The target is a SPOR domain-containing protein from Bacteroidota: MRNLNRKKVYLTIILTVFISLIGFTQQKEGIVKIETSAEIDEIIAKKKQFNKSLKKVNGYKIQLFYGNEKNSHKIKEESEALFPDISTKIIFSSPQWKVQVGNYRTRLEADRDLVEIKKEYPGAIVIASEIDIDN

The starting nanobody, numbered sequentially along its chain: EVQLVESGGGLVQAGGSLRLSCAASGFTVSDNWMYWYRQAPGKEREWVAAISTSGSTIYADSVKGRFTISRDNSKNTVYLQMNSLKPEDTAVYYCNVDFRLGLILAGEYWGQGTQVTVSS

Co-folded model of the target and the binder:
């Protein structure tokens, strides 16, 4: 019975932390009038952090695999050896482990790499995904 | 019925060479990714080399430049040429096939293994 209460408290703490993180990412601008250079610097820093978070945009990736964790690592090692210039990531999307490669702004860019990738991974497909962009 | 039969293991002096064979039946070698793994006493089974359907080859860092995976499609056989053998290469070597269907691994089969012993 006390273990159930501890689980509820733990779940509440996790939810509270998650809500705080969401609030942080949505906290764009204050209406506070800034009276010191420290307050101005803090607002500028928060704006830079928010702009930095916008470096993730909608785009495309190529998915090679989904399944268990052991096989996801196997596929990642293969892909990195075969395509060293293309980034490879393992994504856990419960209960599945996925292997995805590349960061493509357009479908056409993804389709170009897919030609060579399909020679090794015939089941590979282009998917819509949030991607990382370099500055 | 899928079968993989390894052969060619044995005792060899350090610096020597061996060629392992994996005779496959029940499927076509060139249509599948084929692998060599090994398991040393007291250790987890580890990957050694792979040959893809296109014929591309990849190797574990510990064997690069010394081992070569190849296949003979007319004999439905995969080979592992092992040169410059070291005592650390002592293991049971396993042939393995990886059947793929779309984005998933649909089947995995193993041979019985062949012992390689490298004496110093």
């Amino acid at each position: 019975m006390r273990n159930l209460n501890r689980k509820k408290v733990y779940l509440t703490i996790i939810l509270t932390v998650f809500i705080s993180l969401i609030g942080f990412t949505q906290q764009k601008e204050g209406i506070v009038k800034i009276e010191t250079s420290a307050e101005i610097d803090e607002i500028i820093a928060k704006k830079k952090q928010f702009n930095k978070s916008l470096k993730k945009v909608n785009g495309y990736k190529i998915q090679l695999f989904y399944g268990n964790e052991k096989n996801s690592h196997k596929i990642k090692e293969e892909s990195e050896a075969l395509f060293p210039d293309i980034s490879t990531k393992i994504i856990f999307s419960s209960p599945q482990w996925k292997v995805q490669v590349g960061n493509y702004r357009t479908r056409l860019e993804a389709d170009r790499d897919l030609v060579e990738i399909k020679k090794e991974y015939p089941g590979a497909i282009v998917i819509a995904s949030e991607i990382d962009i370099d500055n | 019925e899928v079968q993989l039969v390894e052969s060619g293991g044995g005792l060899v002096q350090a610096g020597g060479s061996l060629r392992l064979s994996c005779a496959a039946s029940g499927f076509t070698v060139s249509d599948n990714w084929m692998y060599w793994y090994r398991q040393a006493p007291g250790k987890e089974r580890e990957w050694v080399a792979a040959i893809s359907t296109s014929g591309s080859t990849i190797y574990a860092d510990s064997v690069k430049g010394r081992f070569t995976i190849s296949r003979d499609n007319s004999k439905n056989t995969v080979y592992l040429q092992m040169n410059s053998l070291k005592p650390e290469d002592t293991a049971v070597y396993y042939c393995n096939v990886d059947f793929r269907l779309g984005l998933i691994l649909a089947g995995e089969y193993w041979g019985q293994g062949t012992q390689v012993t490298v004496s110093s």

All structures and binding effects described here are computed predictions rather than measurements.

The first trial is S52K+I58F+R100Y, and this variant is predicted to bind far less tightly than the starting design. Originally, the binder's S52 (CDR2) hydrogen-bonds to target E120, I58 (CDR2) rests against target E78, A81 and L82, and R100 (CDR3) forms a salt bridge with target E78. The variant has no reliable binding pose. Added bulk or the lost charge pair could be responsible, and the start remains the working design.

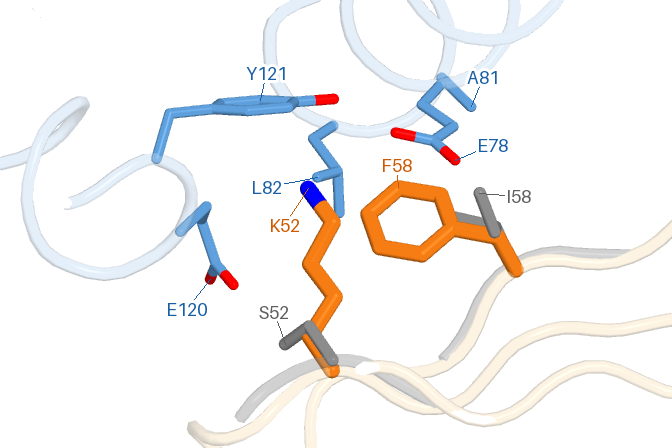
I58F and S52K overlaid on the earlier pose near target E78, L82 and E120, with old side chains gray, new ones orange and target residues blue. Only one of the repeated predictions is pictured each time, with dashes for its possible hydrogen bonds; the description keeps to bonds found in a majority of the models.

Next, L105I in CDR3 favors predicted binding and joins the working design. Both side chains lie against target F65 and N71, while the binder's W33 loses its packing against target E120. The contacts don't explain the gain, though isoleucine's branch near the backbone may fit or steady the loop better.

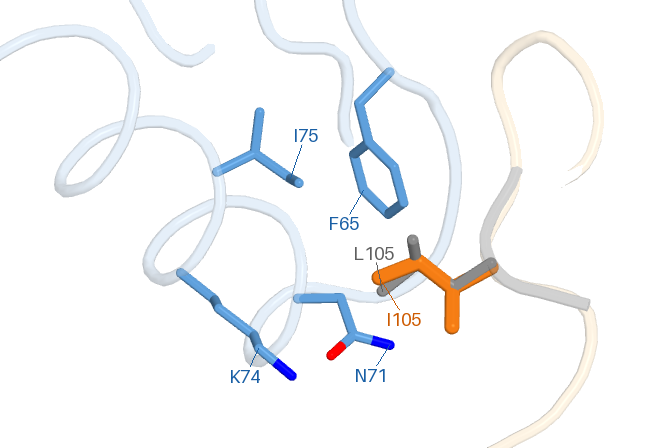
L105I beside target F65 and N71.

S54A in CDR2 basically leaves predicted binding where it is, so it is not kept. Serine hydrogen-bonds to target E120, whereas alanine only grazes K119 and E120. That bond seems dispensable, perhaps because the binder's S52 and S56 also engage the same glutamate.

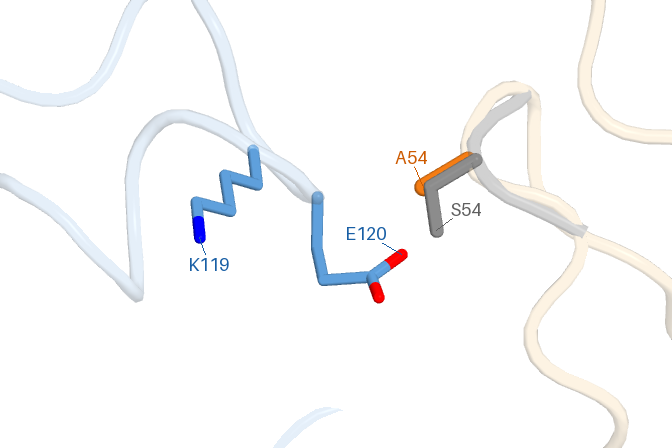
S54A beside target K119 and E120.

S52R+D98Y+R100E likely disfavors complex formation strongly and is dropped. No dependable pose emerges. The changes replace the serine bonded to target E120 and both CDR3 residues that form salt bridges, D98 to target K74 and R100 to target E78. A glutamate at 100 could also repel E78, but the effects can't be separated.

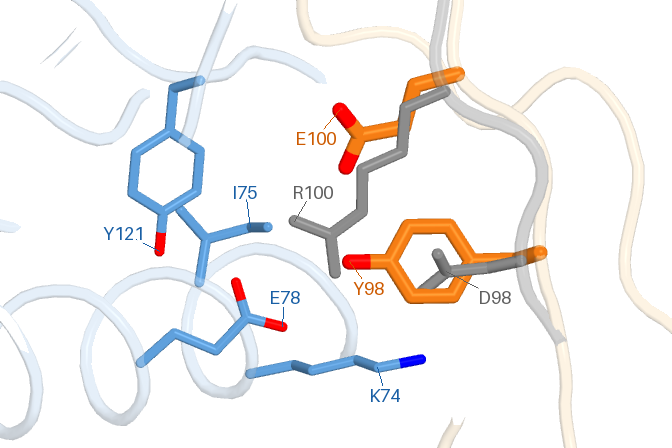
R100E and D98Y overlaid on the earlier pose near target K74 and E78.

With L103F in CDR3, the modelled complex is less tight than the working design's, so leucine stays. It nestles against the target's strand residues Q63, L64, F65, Y66 and I125. Phenylalanine keeps the backbone-to-backbone hydrogen bond with Y66 but packs only against Y66 and G123. A flat ring apparently fits this patch less well than a branched aliphatic chain.

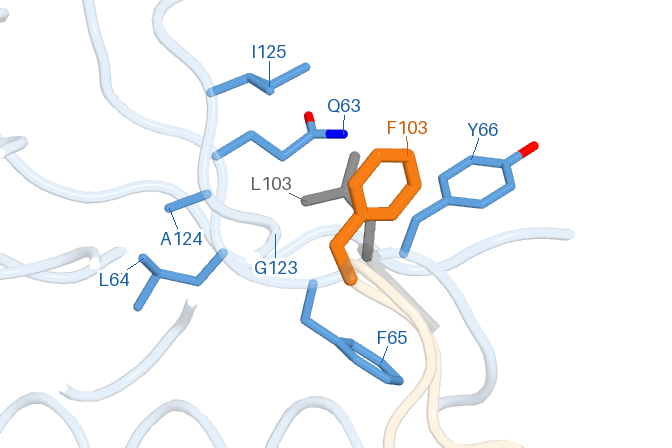
L103F among target Q63, L64, F65, Y66, G123 and I125.

Y35S+G102D+I105L heavily disfavors predicted binding and is discarded, with no trustworthy pose. In the working design, Y35 (CDR1) lies against target K74 and E78 and hydrogen-bonds to E78, a reach serine probably lacks. G102 (CDR3) only brushes target G123, and I105L undoes the earlier gain. Any of these could contribute.

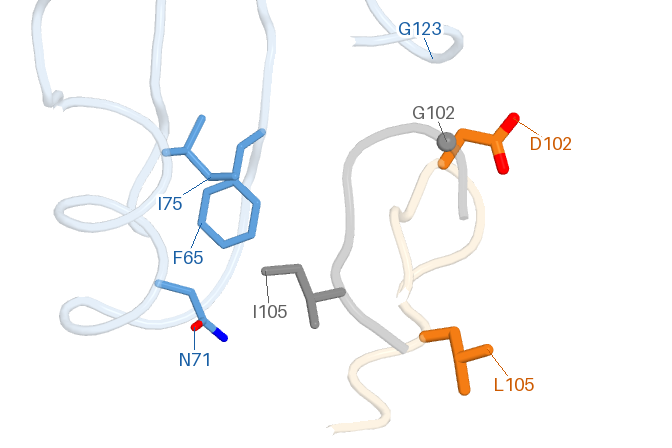
I105L and G102D overlaid on the earlier pose near target F65, N71 and G123.

W33A in CDR1 pushes predicted binding sharply downward, so tryptophan stays. Its ring covers target E78, L82 and Y121, and it hydrogen-bonds to the backbone of target E120. A methyl group can do neither job, and no convincing pose remains. Since this is a lone change, it points to W33 as an anchor.

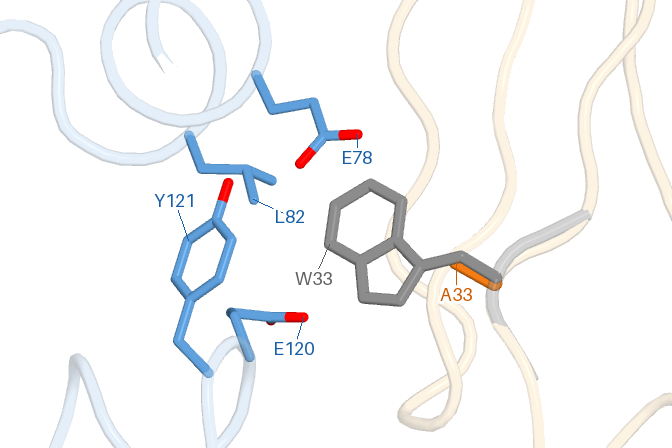
W33A overlaid on the earlier pose near target E78, L82, E120 and Y121.

T53I+S54A+S56R, all in CDR2, likely favors complex formation, and all three enter the working design. T53 merely skims target K119, whereas I53 packs against target P122. The backbones of I53 and A54 now hydrogen-bond to target E120. R56 replaces serine's hydrogen bond to E120 with a salt bridge, and also lies along target L82 and bonds to its backbone. The binder's L103 loses its packing on target Y66. S54A was neutral alone, so the gain plausibly involves I53, R56 or the combination.

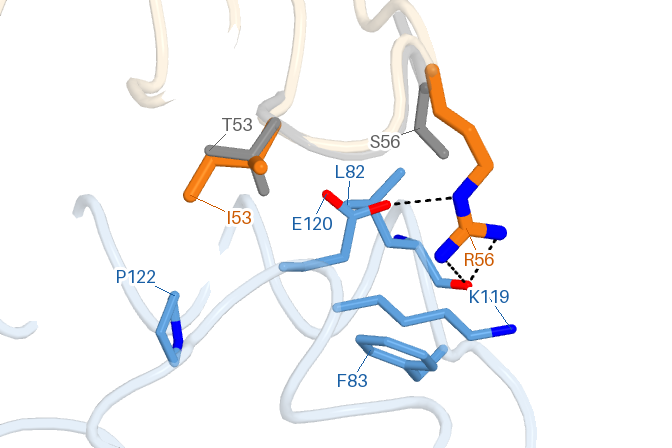
S56R and T53I near target L82, E120 and P122, with the old binder overlaid on the new pose.

The G26R variant is predicted to bind about as tightly as the working design and is not adopted. Neither residue at this CDR1 position holds a steady contact with the target. The binder's L103 regains its packing on target Y66, without evident benefit.

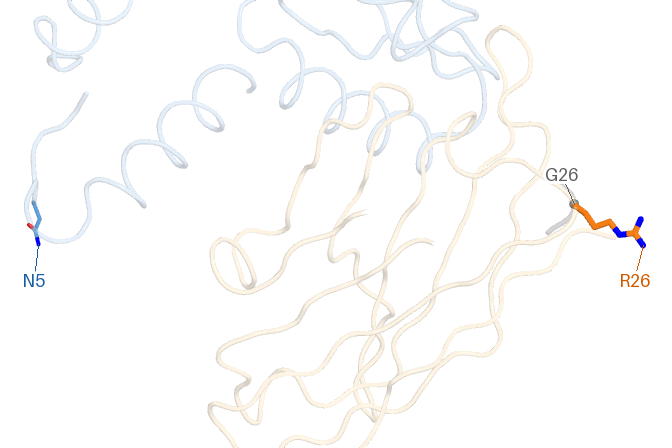
G26R with target N5.

W33Y+I58W+R100H strongly disfavors predicted binding and is set aside. There is no reliable pose to inspect. Tyrosine shrinks the anchor at 33, tryptophan may crowd the target's helix around A81 and L82, and the mostly neutral histidine is a poor salt-bridge partner for target E78. Their separate costs are unknown.

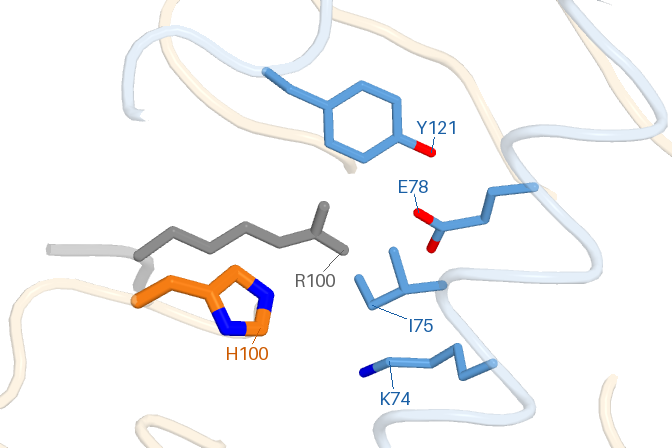
R100H overlaid on the earlier pose near target K74 and E78.

A54P+I105W+A106L drives predicted binding far downward and is not kept. Proline touches target K119 and E120 but has no backbone NH to donate, and the bonds from the backbone at 53 and 54 to E120 disappear. W105 still meets target F65 and N71, but the binder's neighboring I104 loses target Y66. Position 106 in CDR3 has no steady contact either way. Disrupted backbone bonding and excess bulk are both plausible causes.

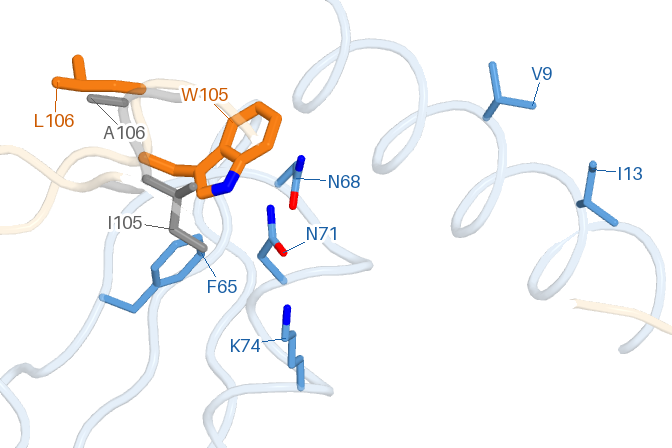
I105W and A106L with target F65, N68 and N71.

D98T+L103F+G107A, all in CDR3, likely disfavors complex formation and is dropped. Threonine gives up the salt bridge and hardly reaches target K74. F103 keeps the backbone bond to target Y66 and packs on F65, Y66 and I125, but misses Q63 and L64, as it did on its own. Position 107 stays clear of the target. Since L103F alone already hurts, the cost of D98T is uncertain.

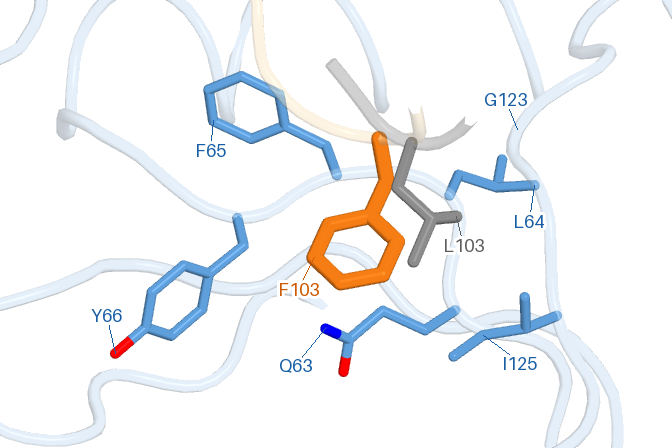
L103F among target Q63, L64, F65, Y66 and I125.

The complex with I53V+D98A+G102Y is predicted to be much weaker, so the working design stands. V53 loses isoleucine's contacts with target P122 and E120, and the binder's A54 also lets go of E120. A98 cannot form a salt bridge with target K74, while Y102, like glycine, only grazes target G123. The binder's N96 and E108 pick up K74, evidently without making up for the losses.

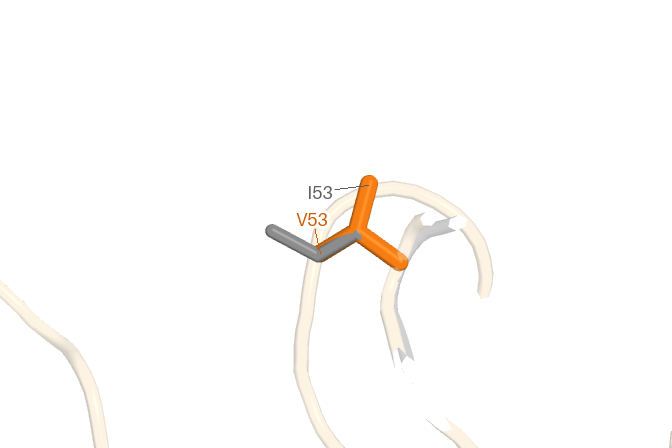
I53V with the old binder overlaid on the new pose and no target residue close enough to draw.

R100Y+L103D+A106S in CDR3 disfavors predicted binding and is discarded. Y100 trades the salt bridge with target E78 for packing on target F65 and I75. D103 has no steady contact, as might be expected of a charge at a largely nonpolar patch, and position 106 still has none. The pose shifts: the binder's E108 pairs with target K70, but its R56, I104 and I105 lose the E120 salt bridge, Y66 and F65, respectively.

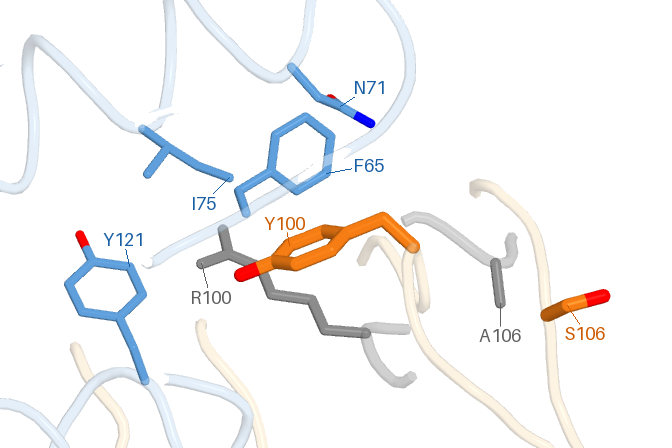
R100Y and A106S near target F65, N71 and I75, with the old binder overlaid on the new pose.

G102L nudges nothing new into contact at its own position yet pushes predicted binding downward, so glycine stays. Both residues just brush target G123, and the binder's R100 gains packing on target I75, so the contacts don't account for the loss. CDR3 may need glycine's backbone freedom here, which would also fit the poor results of the variants carrying aspartate or tyrosine.

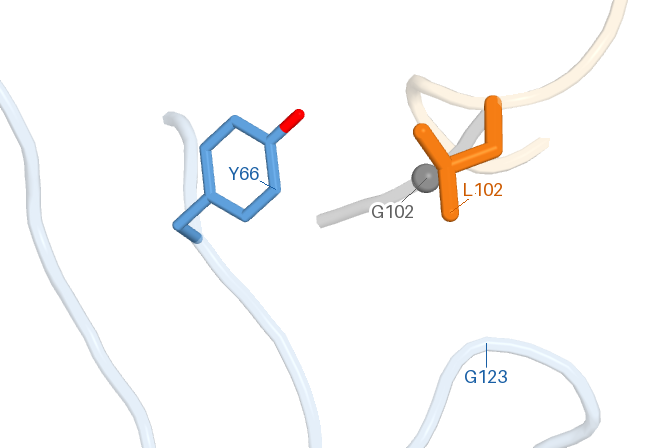
G102L near target Y66 and G123, with the old binder overlaid on the new pose.

Y35Q+S52N+F99Y likely sets complex formation far back and is not carried forward. No dependable pose is found. Glutamine and asparagine can hydrogen-bond, but may not reproduce the geometry of Y35 against target K74 and E78, or of S52 against target E120. F99 in CDR3 has no steady target contact to lose, though its change can't be cleared of blame.

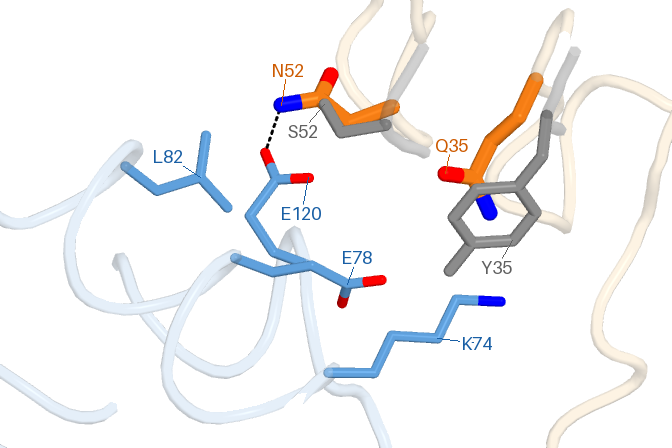
Y35Q and S52N near target K74, E78 and E120.

The F99V variant is predicted to bind about as tightly as the working design and is not adopted. Neither side chain steadily touches the target. The binder's R100 no longer sits close to the like-charged target K74, but that brings no clear gain.

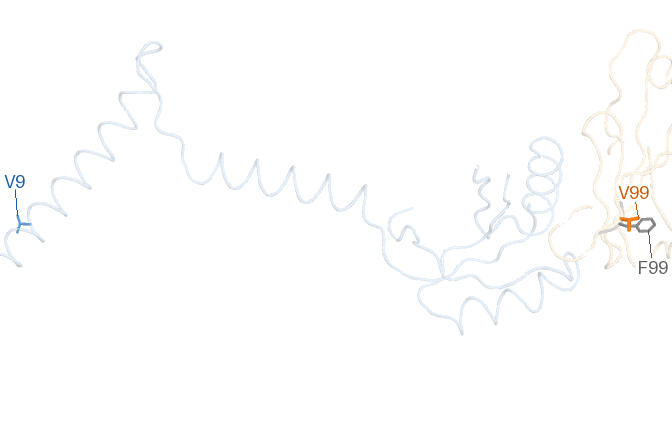
F99V with target V9.

The best design overall carries T53I+S54A+S56R+L105I. It has a confidently modelled interface and is predicted to bind far better than the start: EVQLVESGGGLVQAGGSLRLSCAASGFTVSDNWMYWYRQAPGKEREWVAAISIAGRTIYADSVKGRFTISRDNSKNTVYLQMNSLKPEDTAVYYCNVDFRLGLIIAGEYWGQGTQVTVSS

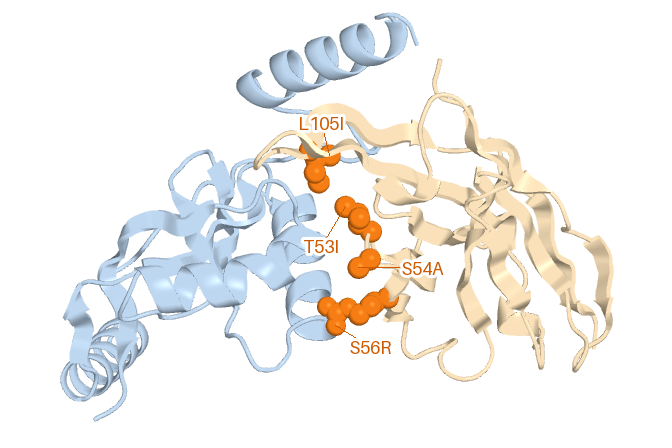
The whole final complex, with the target pale blue, the binder pale orange and the side chains that differ from the start as orange spheres.

Against the target's helical face, from K74 to L82, the predictions favor tryptophan at binder position 33, supported by tyrosine at 35 and isoleucine at 58. They also favor matched charges, with D98 facing target K74 and R100 facing target E78. Of these, only W33 is tested alone, so the others rest on contacts and combined changes.

Around target E120, the favored CDR2 has a small hydroxyl at 52, free backbone NH groups at 53 and 54, isoleucine at 53 to reach target P122, and arginine at 56 for the salt bridge. At the target's strand around F65 and Y66, the predictions favor aliphatic side chains, L103, I104 and I105, following a flexible G102.

They argue against shrinking W33, putting a ring or a negative charge at 103, or adding a side chain at 102. Less directly, they argue against proline at 54, extra bulk at 52, 58 or 105, and removing the salt bridges. The single changes at 26 and 99, which have no steady hold on the target, bring no predicted benefit.